Engineer: One loop isoleucine of the target, a DUF4907 domain-containing protein, lies against both chains of this antibody Fv.

The target reads: MKQQTLFFIILIVTSTSIFKLYNNTNHNYSLKTFKVNNGWGYSIYKKEKLIIKQEIIPSIQSKRSFTTEKEAVVIAKLMIEKLKNNKIPSISYKELQLNGINL

The starting design reads: VH: EVQLVQSGAEVKKPGSSVKVSCKASGGSFESVLISWVRQAPGQGLEWMGGIIPVLGTTNYAQKFQGRVTITADESTSTAYMELSSLRSEDTAVYYCARLSGNISKNPAPSWGQGTLVTVSS VL: NFMLTQPHSVSESPGKTVTISCTRSSGDIRDNYVYWYQQRPGSAPTTVIYRGTNRPSGVPDRFSGSIDSSSNSASLTISGLKTEDEADYYCQSYDGDAEQWVFGGGTKLTVL

This is the structural model for those sequences.
């Protein structure tokens, strides 16, 4: 179990990682920020197709927009990095804190 | 409002496969995630896996790894879930659920009507 | 990996208030949004609370969601109970480390 199972796990992860790295290298993501009434939001595109439109700060209880465009860009870039690594682009409360978002 | 319409009920024999479809219709399509969730009779909701349609990226629950394949066709706004090597324990209602990337317009997950798959021995 | 624990059943009289808990076993309940789904017998689930505290259009304002960091839990509160509220209720969140959806075990609400 240990050696063969670990080998298959490594092979599967390695093959998946190679495929995902190749896809990330060829992915064309862009972001745009925009004003909302009380702050800033962002949109994320892949190959000119809108995939995310975020008007409020994720993972907080209030419906509040980012105070500054810079904050929106920081979190949008974090979301893009997760997308590039084939992860669900969720942003945790902890990640907001670690990235200096005014909460 | 986006509606999720699933394919019809199926009766399958043990050892076979089933492929359930989930078509998003009724407005602007902006899906960030399509999840597949099943519910055996009298049981709770069980996550099977999901796909980010624009990327083709999939995640599968460990329980179904190796038996489930989830795909999407962006041109038809349709996701598919194929479950192989069916057993009687796979008898369940299979749901798709959609999370929109546009939180302002479609903030809550939408659910399909469900597809009953019966695996008769 | 974490679990979401709900009571198996709750009951209360019409007009009263019930609270259904959803406790996260490890990590922080705030790390990802909590959703609440209502499922009436024979029907598909519908979303009654999204992103912890928000109601979708069409959901009565007697439904509310809350997050309690100190008990590491989310709650669904239904005030002014009606017989039509009899249903199963599920909480759900996302486990970013395991990259999977996590459902609570479900709670059967009976309105007596």
């Amino acid at each position: 179990m240990k050696q063969q199972t670990l080998f298959f796990i490594i092979l599967i992860v390695t093959s998946t990682s190679i495929f995902k790295l190749y896809n990330n290298t060829n992915h064309n993501y862009s972001l745009k920020t925009f004003k909302v009434n009380n702050g800033w939001g962002y949109s994320i595109y892949k190959k000119e197709k809108l995939i995310i439109k975020q008007e409020i700060i994720p993972s907080i209880q209030s419906k509040r927009s980012f105070t500054t465009e810079k904050e929106a860009v920081v979190i949008a870039k974090l979301m893009i990095e997760k997308l590039k690594n084939n992860k669900i682009p969720s942003i945790s409360y902890k990640e907001l804190q670690l990235n200096g978002i005014n909460l | 409002e986006v509606q999720l319409v699933q394919s019809g009920a199926e009766v399958k024999k043990p050892g076979s496969s089933v492929k359930v479809s989930c078509k998003a219709s009724g407005g602007s399509f902006e899906s960030v995630l399509i999840s597949w969730v099943r519910q055996a009779p009298g049981q709770g909701l069980e996550w099977m896996g999901g796909i980010i349609p624009v990327l083709g990226t999939t995640n599968y629950a460990q329980k179904f790894q190796g038996r489930v394949t989830i795909t999407a066709d962006e041109s038809t706004s349709t996701a598919y879930m194929e479950l192989s090597s069916l057993r009687s324990e796979d008898t369940a209602v299979y749901y798709c659920a959609r999370l929109s990337g546009n939180i302002s317009k479609n903030p809550a997950p939408s659910w399909g009507q469900g597809t009953l798959v019966t695996v008769s021995s | 990996n974490f679990m979401l624990t709900q009571p198996h059943s709750v009951s209360e009289s019409p007009g009263k208030t019930v609270t259904i808990s959803c406790t996260r076993s490890s990590g922080d309940i705030r790390d990802n949004y909590v959703y609440w789904y209502q499922q009436r017998p024979g029907s598909a689930p519908t979303t009654v609370i999204y992103r912890g505290t928000n109601r979708p259009s069409g959901v009565p304002d007697r439904f509310s969601g809350s997050i309690d960091s100190s008990s590491n839990s989310a709650s669904l509160t239904i005030s002014g109970l009606k017989t039509e509220d009899e249903a199963d209720y599920y909480c759900q969140s996302y486990d970013g480390d395991a990259e999977q959806w996590v459902f609570g075990g479900g709670t059967k609400l009976t309105v007596l």

Analyst: All structures and binding outcomes here are computed, not measured. Binder residues carry HC for heavy chain or LC for light chain, and unmarked residues are the target's. Numbering runs sequentially along each chain.

Engineer: HC Thr57, in CDR-H2, rests against Asn86. Does HC Thr57→Ile make this a better binder?

Analyst: Yes, it is predicted to be far better. The isoleucine still meets Asn86, but the pose shifts: HC Ser31 hydrogen-bonds to the backbone of Leu50 and Ile51, and HC Leu55 reaches Ile51. A nonpolar side chain may sit better near Leu83 and Ile88. This candidate becomes the template, the design that further mutations build on.

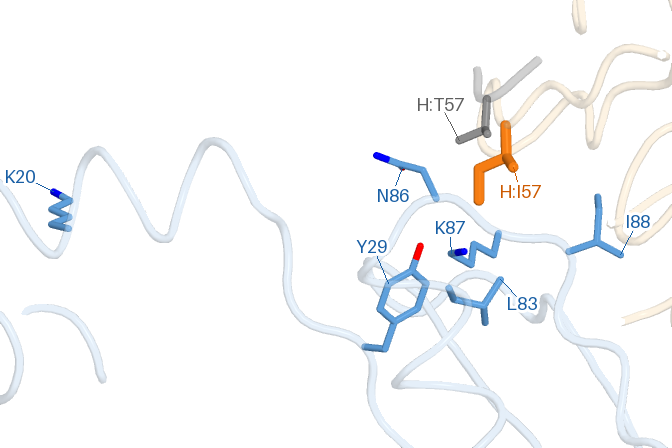
HC Thr57→Ile near Leu83, Asn86 and Ile88, with the old side chain gray, the new one orange and target residues blue. In every panel, a dashed line is a polar contact in that particular model; the description keeps to bonds found in a majority of the models.

Engineer: In CDR-H3, HC Gly101 and HC Ile103 both pair backbone to backbone with Lys53. Assess whether HC Gly101→Leu/HC Ile103→Ser damages binding.

Analyst: It doesn't; predicted binding improves greatly, and both mutations join the template. The pairing holds, the leucine packs against the target's Ile52, and the serine adds hydrogen bonds to the backbone of Lys53 and Glu55. Nonpolar packing and a small polar residue plausibly suit this strand edge, though their shares can't be separated.

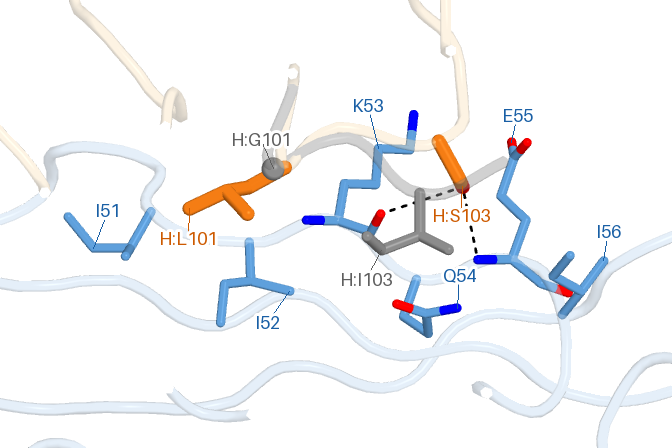
HC Gly101→Leu/HC Ile103→Ser beside the target's Ile52, Lys53 and Glu55.

Engineer: In CDR-L3, LC Tyr94 lies on Ile88 and Ser90, while LC Gly96 grazes Ser90. Is LC Tyr94→Trp/LC Gly96→Ser a gain or a loss, in your view?

Analyst: Seemingly a gain, as modelled, and the template takes both. The tryptophan keeps both contacts and hydrogen-bonds to Ser90, while the serine only skims Ser90 and Ser92. An indole offers a broad face and a donor, which may explain it, but neither mutation is tested alone.

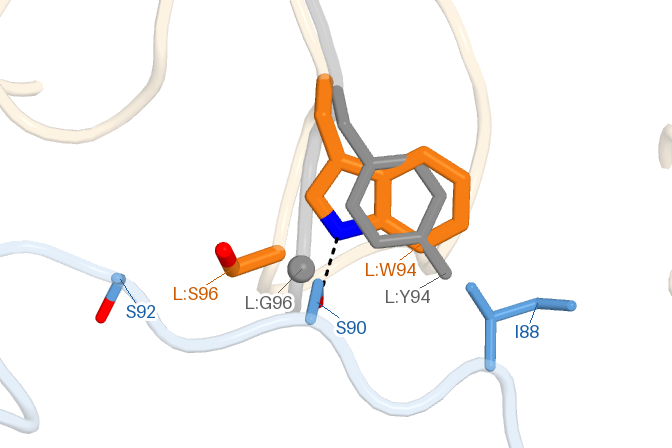
LC Tyr94→Trp/LC Gly96→Ser with Ile88, Ser90 and Ser92.

Engineer: HC Ser103 bonds to Lys53 and Glu55, and LC Arg51, in CDR-L2, brushes Ile56 and Gln61. Is HC Ser103→Arg/LC Arg51→Ile worse at binding than the template?

Analyst: Yes, far worse in the prediction. The new arginine keeps the backbone pairing and leans on Gln54 but gives up the serine's other bonds, while the isoleucine stays peripheral. Arginine may be too bulky here.

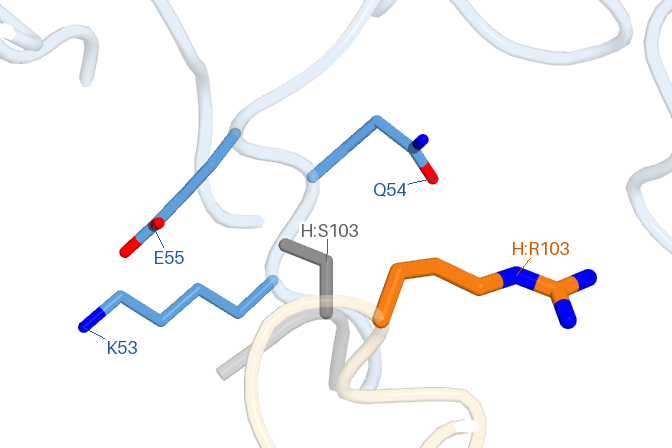
HC Ser103→Arg with Lys53, Gln54 and Glu55.

Engineer: LC Asn32, in CDR-L1, sits against Ser92. What's the binding outcome of LC Asn32→Gln?

Analyst: No meaningful shift is predicted. The longer amide makes the same contact, so the template stands.

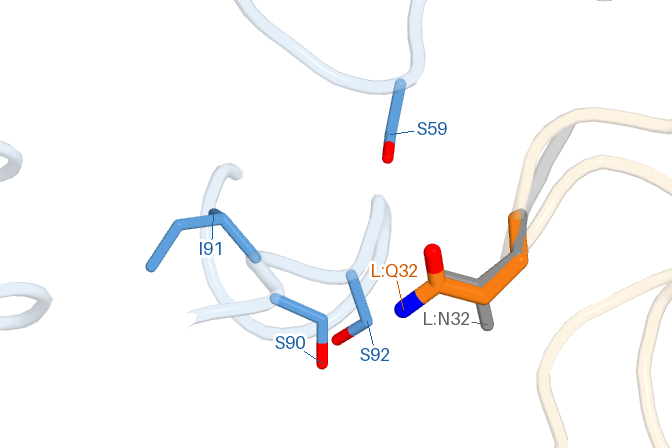
LC Asn32→Gln near Ser90 and Ser92.

Engineer: HC Ser103 has its bonds to Lys53 and Glu55, and LC Arg30 just reaches Ser59 and Tyr93. Would HC Ser103→Gly/LC Arg30→Lys bind better or worse than the template?

Analyst: Neither; it is expected to bind about the same. Glycine retains only the backbone pairing, and the lysine settles on Tyr93. Smallness may matter more than the hydroxyl at HC 103, unless the lysine offsets a loss.

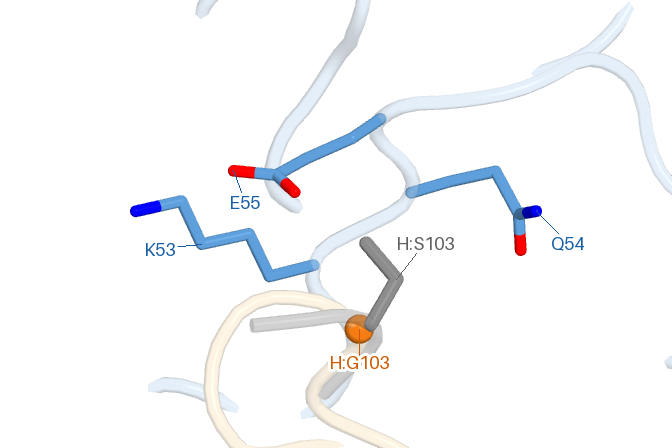
HC Ser103→Gly beside Lys53, Gln54 and Glu55.

Engineer: LC Ser96 lightly touches Ser90 and Ser92. Does LC Ser96→Lys make a better binder?

Analyst: No, a worse one by prediction. The lysine reaches Glu95, and other light-chain contacts appear, while LC Tyr33 loses its bond to the Ile60 backbone. These contacts don't clearly explain the decline.

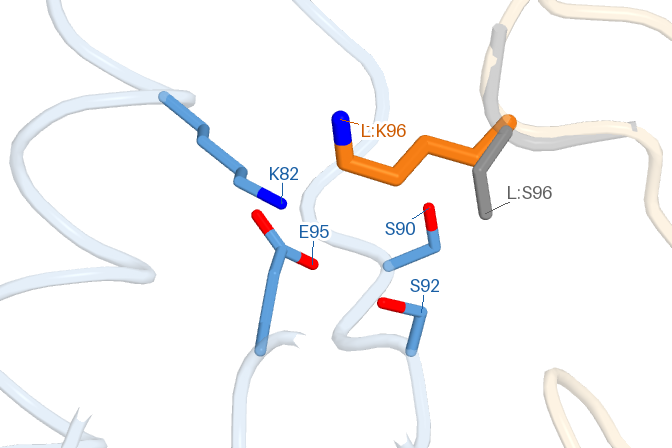
LC Ser96→Lys with Lys82, Ser90, Ser92 and Glu95.

Engineer: HC Ser31, in CDR-H1, bonds to the backbone of Leu50 and Ile51, and LC Thr53 grazes Gln61. Assess whether HC Ser31→Met/LC Thr53→Asn damages binding.

Analyst: It does; modelled binding suffers. Methionine lies across the target's Leu50, Ile51 and Ile52 without those hydrogen bonds, and the asparagine finds no lasting partner. Packing probably can't replace a hydroxyl that satisfies exposed backbone, although either mutation could contribute.

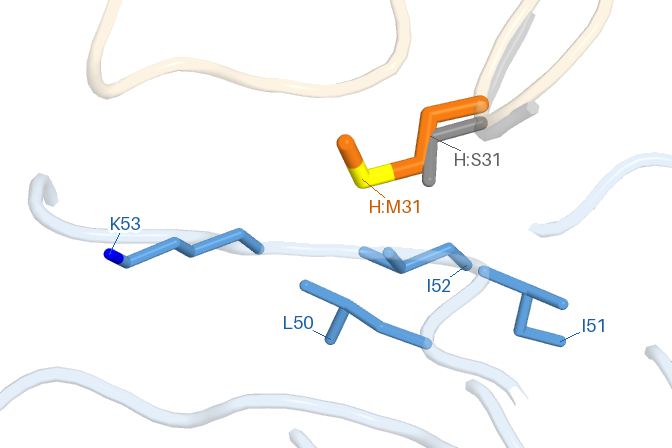
HC Ser31→Met with the target's Leu50, Ile51 and Ile52.

Engineer: HC Asn102 rests on Lys53, and LC Tyr33 packs against Ser59 and Ile60 and bonds to their backbone. Is HC Asn102→Gln/LC Tyr33→Ser a gain or a loss?

Analyst: Seemingly neither; the prediction is a wash. The glutamine adds contact with Leu50, while the serine scarcely reaches Ser59. Either these changes cancel, or the tyrosine matters less than its contacts suggest.

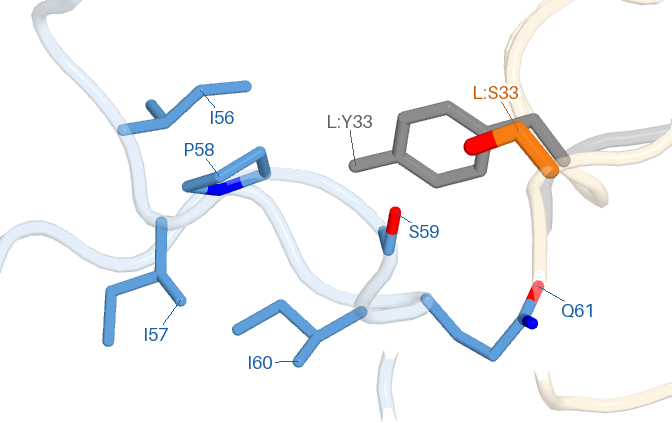
LC Tyr33→Ser near Pro58, Ser59 and Ile60.

Engineer: HC Ile52 lies on Ile88, and LC Tyr33 still holds Ser59 and Ile60. Is HC Ile52→Phe/LC Tyr33→Asp worse than the template?

Analyst: No, computed binding is equivalent. The phenylalanine trades Ile88 for Ile51, Leu83 and Pro89, and the aspartate keeps only a faint touch on Ser59. Wider hydrophobic packing may compensate for the missing tyrosine.

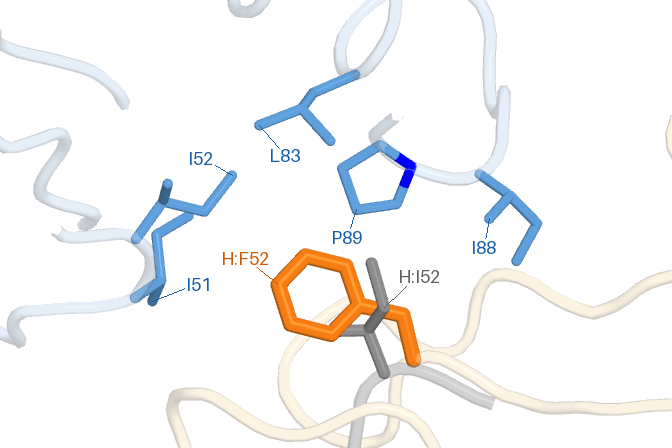
HC Ile52→Phe among Ile51, Leu83, Ile88 and Pro89.

Engineer: HC Leu33 skims Ile88, and LC Asp31 bonds to the backbone of Tyr93 and Lys94. What comes of HC Leu33→Tyr/LC Asp31→Gln?

Analyst: No real change in predicted binding. The tyrosine packs against Ile88, and the glutamine keeps the backbone pairing with Tyr93 and a bond to Lys94. CDR-H3 loses bonds to Lys53 and Glu55, perhaps cancelling any benefit.

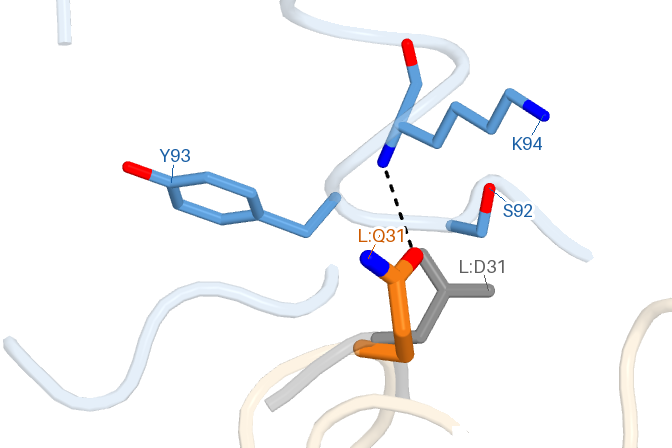
LC Asp31→Gln with Ser92, Tyr93 and Lys94.

Engineer: LC Arg51 has only glancing contact with Ile56 and Gln61. Would LC Arg51→Lys bind better or worse?

Analyst: About the same, as modelled. The lysine makes no stable contact, which suggests the arginine contributes little.

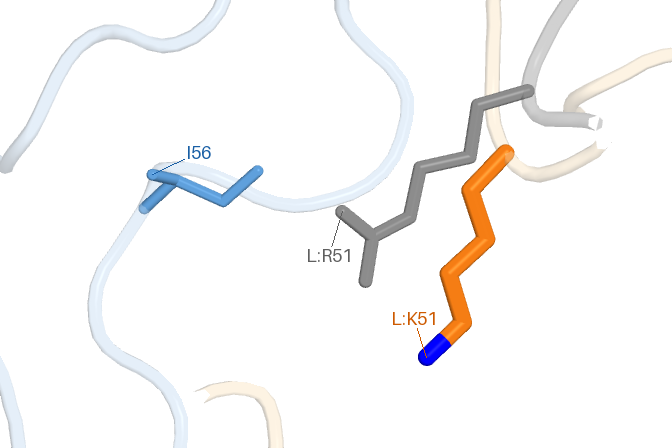
LC Arg51→Lys near Ile56.

Engineer: HC Asn59 and LC Trp94 both press on Ile88, and the tryptophan also packs against and bonds to Ser90. Does HC Asn59→Leu/LC Trp94→His improve the binder?

Analyst: No, this candidate is predicted to be far worse. The leucine touches Lys87 and Ile88. Histidine keeps Ile88 and the hydrogen bond but no longer packs against Ser90, and HC Ile52 slips off Ile88. The smaller ring may cover this loop poorly, or the leucine may disturb the fit.

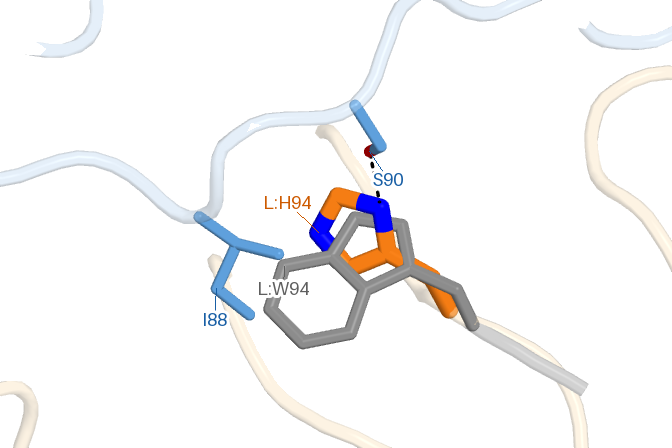
LC Trp94→His with Ile88 and Ser90.

Engineer: LC Asp31 holds the backbone of Tyr93 and Lys94, and LC Gly52 brushes Gln61. Assess whether LC Asp31→Asn/LC Gly52→Arg harms binding.

Analyst: It does; predicted binding falls. The asparagine preserves those bonds. The arginine bonds to the backbone of Ser59 and Ile60, while LC Tyr33 loses Ile60. Crowding, or the lost negative charge near Lys94, could be responsible.

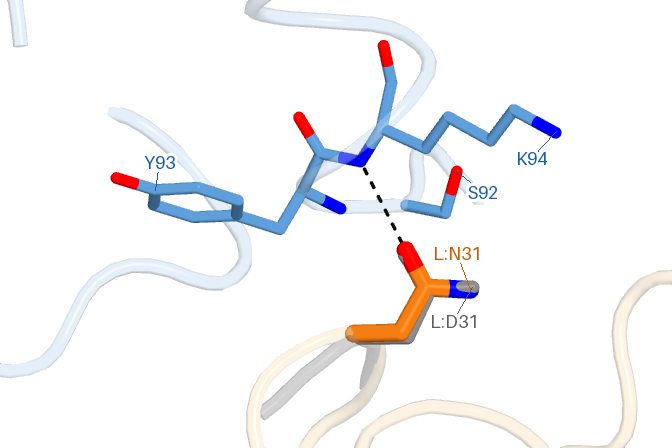
LC Asp31→Asn beside Ser92, Tyr93 and Lys94.

Engineer: HC Ile57 now nestles against Leu83, Asn86 and Lys87, and HC Thr58 grazes Asn86. Is HC Ile57→Trp/HC Thr58→Gln a gain or a loss?

Analyst: Seemingly a large loss, by the computation. The tryptophan moves onto Ile88, the glutamine has no steady partner, and HC Leu55 loses Tyr29, Lys46 and Ile51. The big ring probably pushes CDR-H2 out of place, though it isn't tested alone.

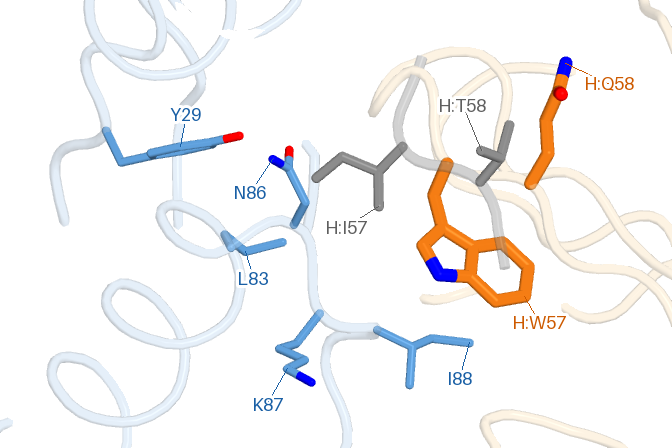
HC Ile57→Trp/HC Thr58→Gln with Tyr29, Leu83, Asn86 and Ile88.

Engineer: HC Ser103 bonds to Lys53 and Glu55, and LC Ser96 skims Ser90 and Ser92. Is HC Ser103→Arg/LC Ser96→Thr worse than the template?

Analyst: Yes, it is expected to bind worse. The threonine meets Ser92, the arginine again trades Glu55 for Gln54, and neighbouring CDR-H3 residues lose their hold on Lys53. Two declines with different companion mutations point toward the arginine.

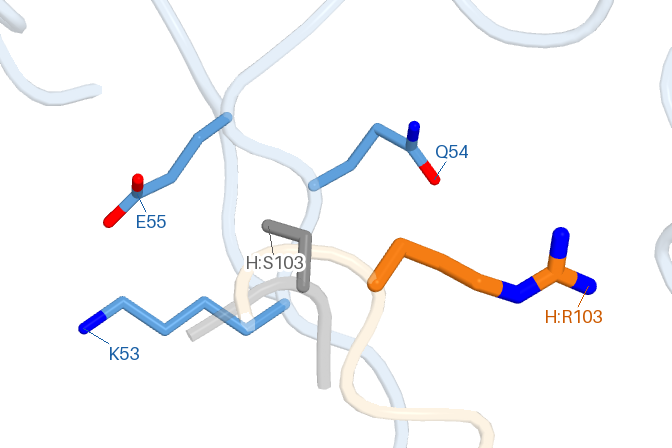
HC Ser103→Arg alongside Lys53, Gln54 and Glu55.

Engineer: Which candidate ranks best overall?

Analyst: The one carrying HC Thr57→Ile/HC Gly101→Leu/HC Ile103→Ser/LC Tyr94→Trp/LC Gly96→Ser, which is predicted to bind far better than the start.

It reads: VH: EVQLVQSGAEVKKPGSSVKVSCKASGGSFESVLISWVRQAPGQGLEWMGGIIPVLGITNYAQKFQGRVTITADESTSTAYMELSSLRSEDTAVYYCARLSLNSSKNPAPSWGQGTLVTVSS VL: NFMLTQPHSVSESPGKTVTISCTRSSGDIRDNYVYWYQQRPGSAPTTVIYRGTNRPSGVPDRFSGSIDSSSNSASLTISGLKTEDEADYYCQSWDSDAEQWVFGGGTKLTVL

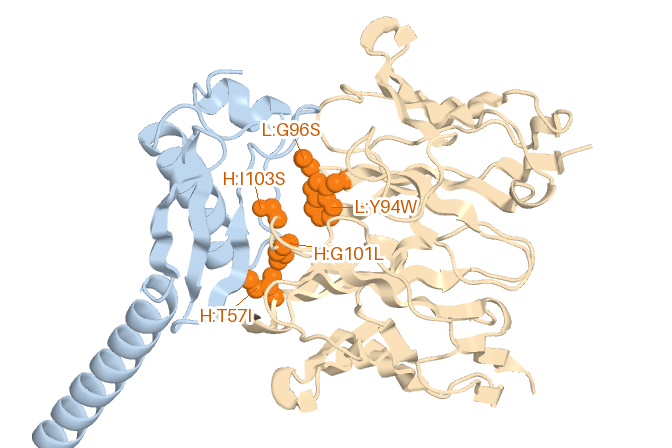
The whole final complex, with the target pale blue, the binder pale orange and side chains that differ from the start as orange spheres.

Engineer: So what does this target want from a binder?

Analyst: The predictions favor a hold on two stretches. Along Leu50 to Glu55, they favor CDR-H3 backbone pairing with Lys53, leucine at HC 101, a small residue at HC 103 and serine at HC 31. From Leu83 to Ser90, they favor a medium-sized nonpolar side chain at HC 57 and a broad, hydrogen-bonding aromatic at LC 94. Of these preferences, only isoleucine at HC 57 rests on a single mutation.

Conservative changes at LC 32 and LC 51 are tolerated, as is replacing LC Tyr33 in the pairs tried. The predictions disfavor lysine at LC 96 and, on paired evidence, arginine at HC 103 or LC 52, methionine at HC 31, histidine at LC 94 and tryptophan at HC 57.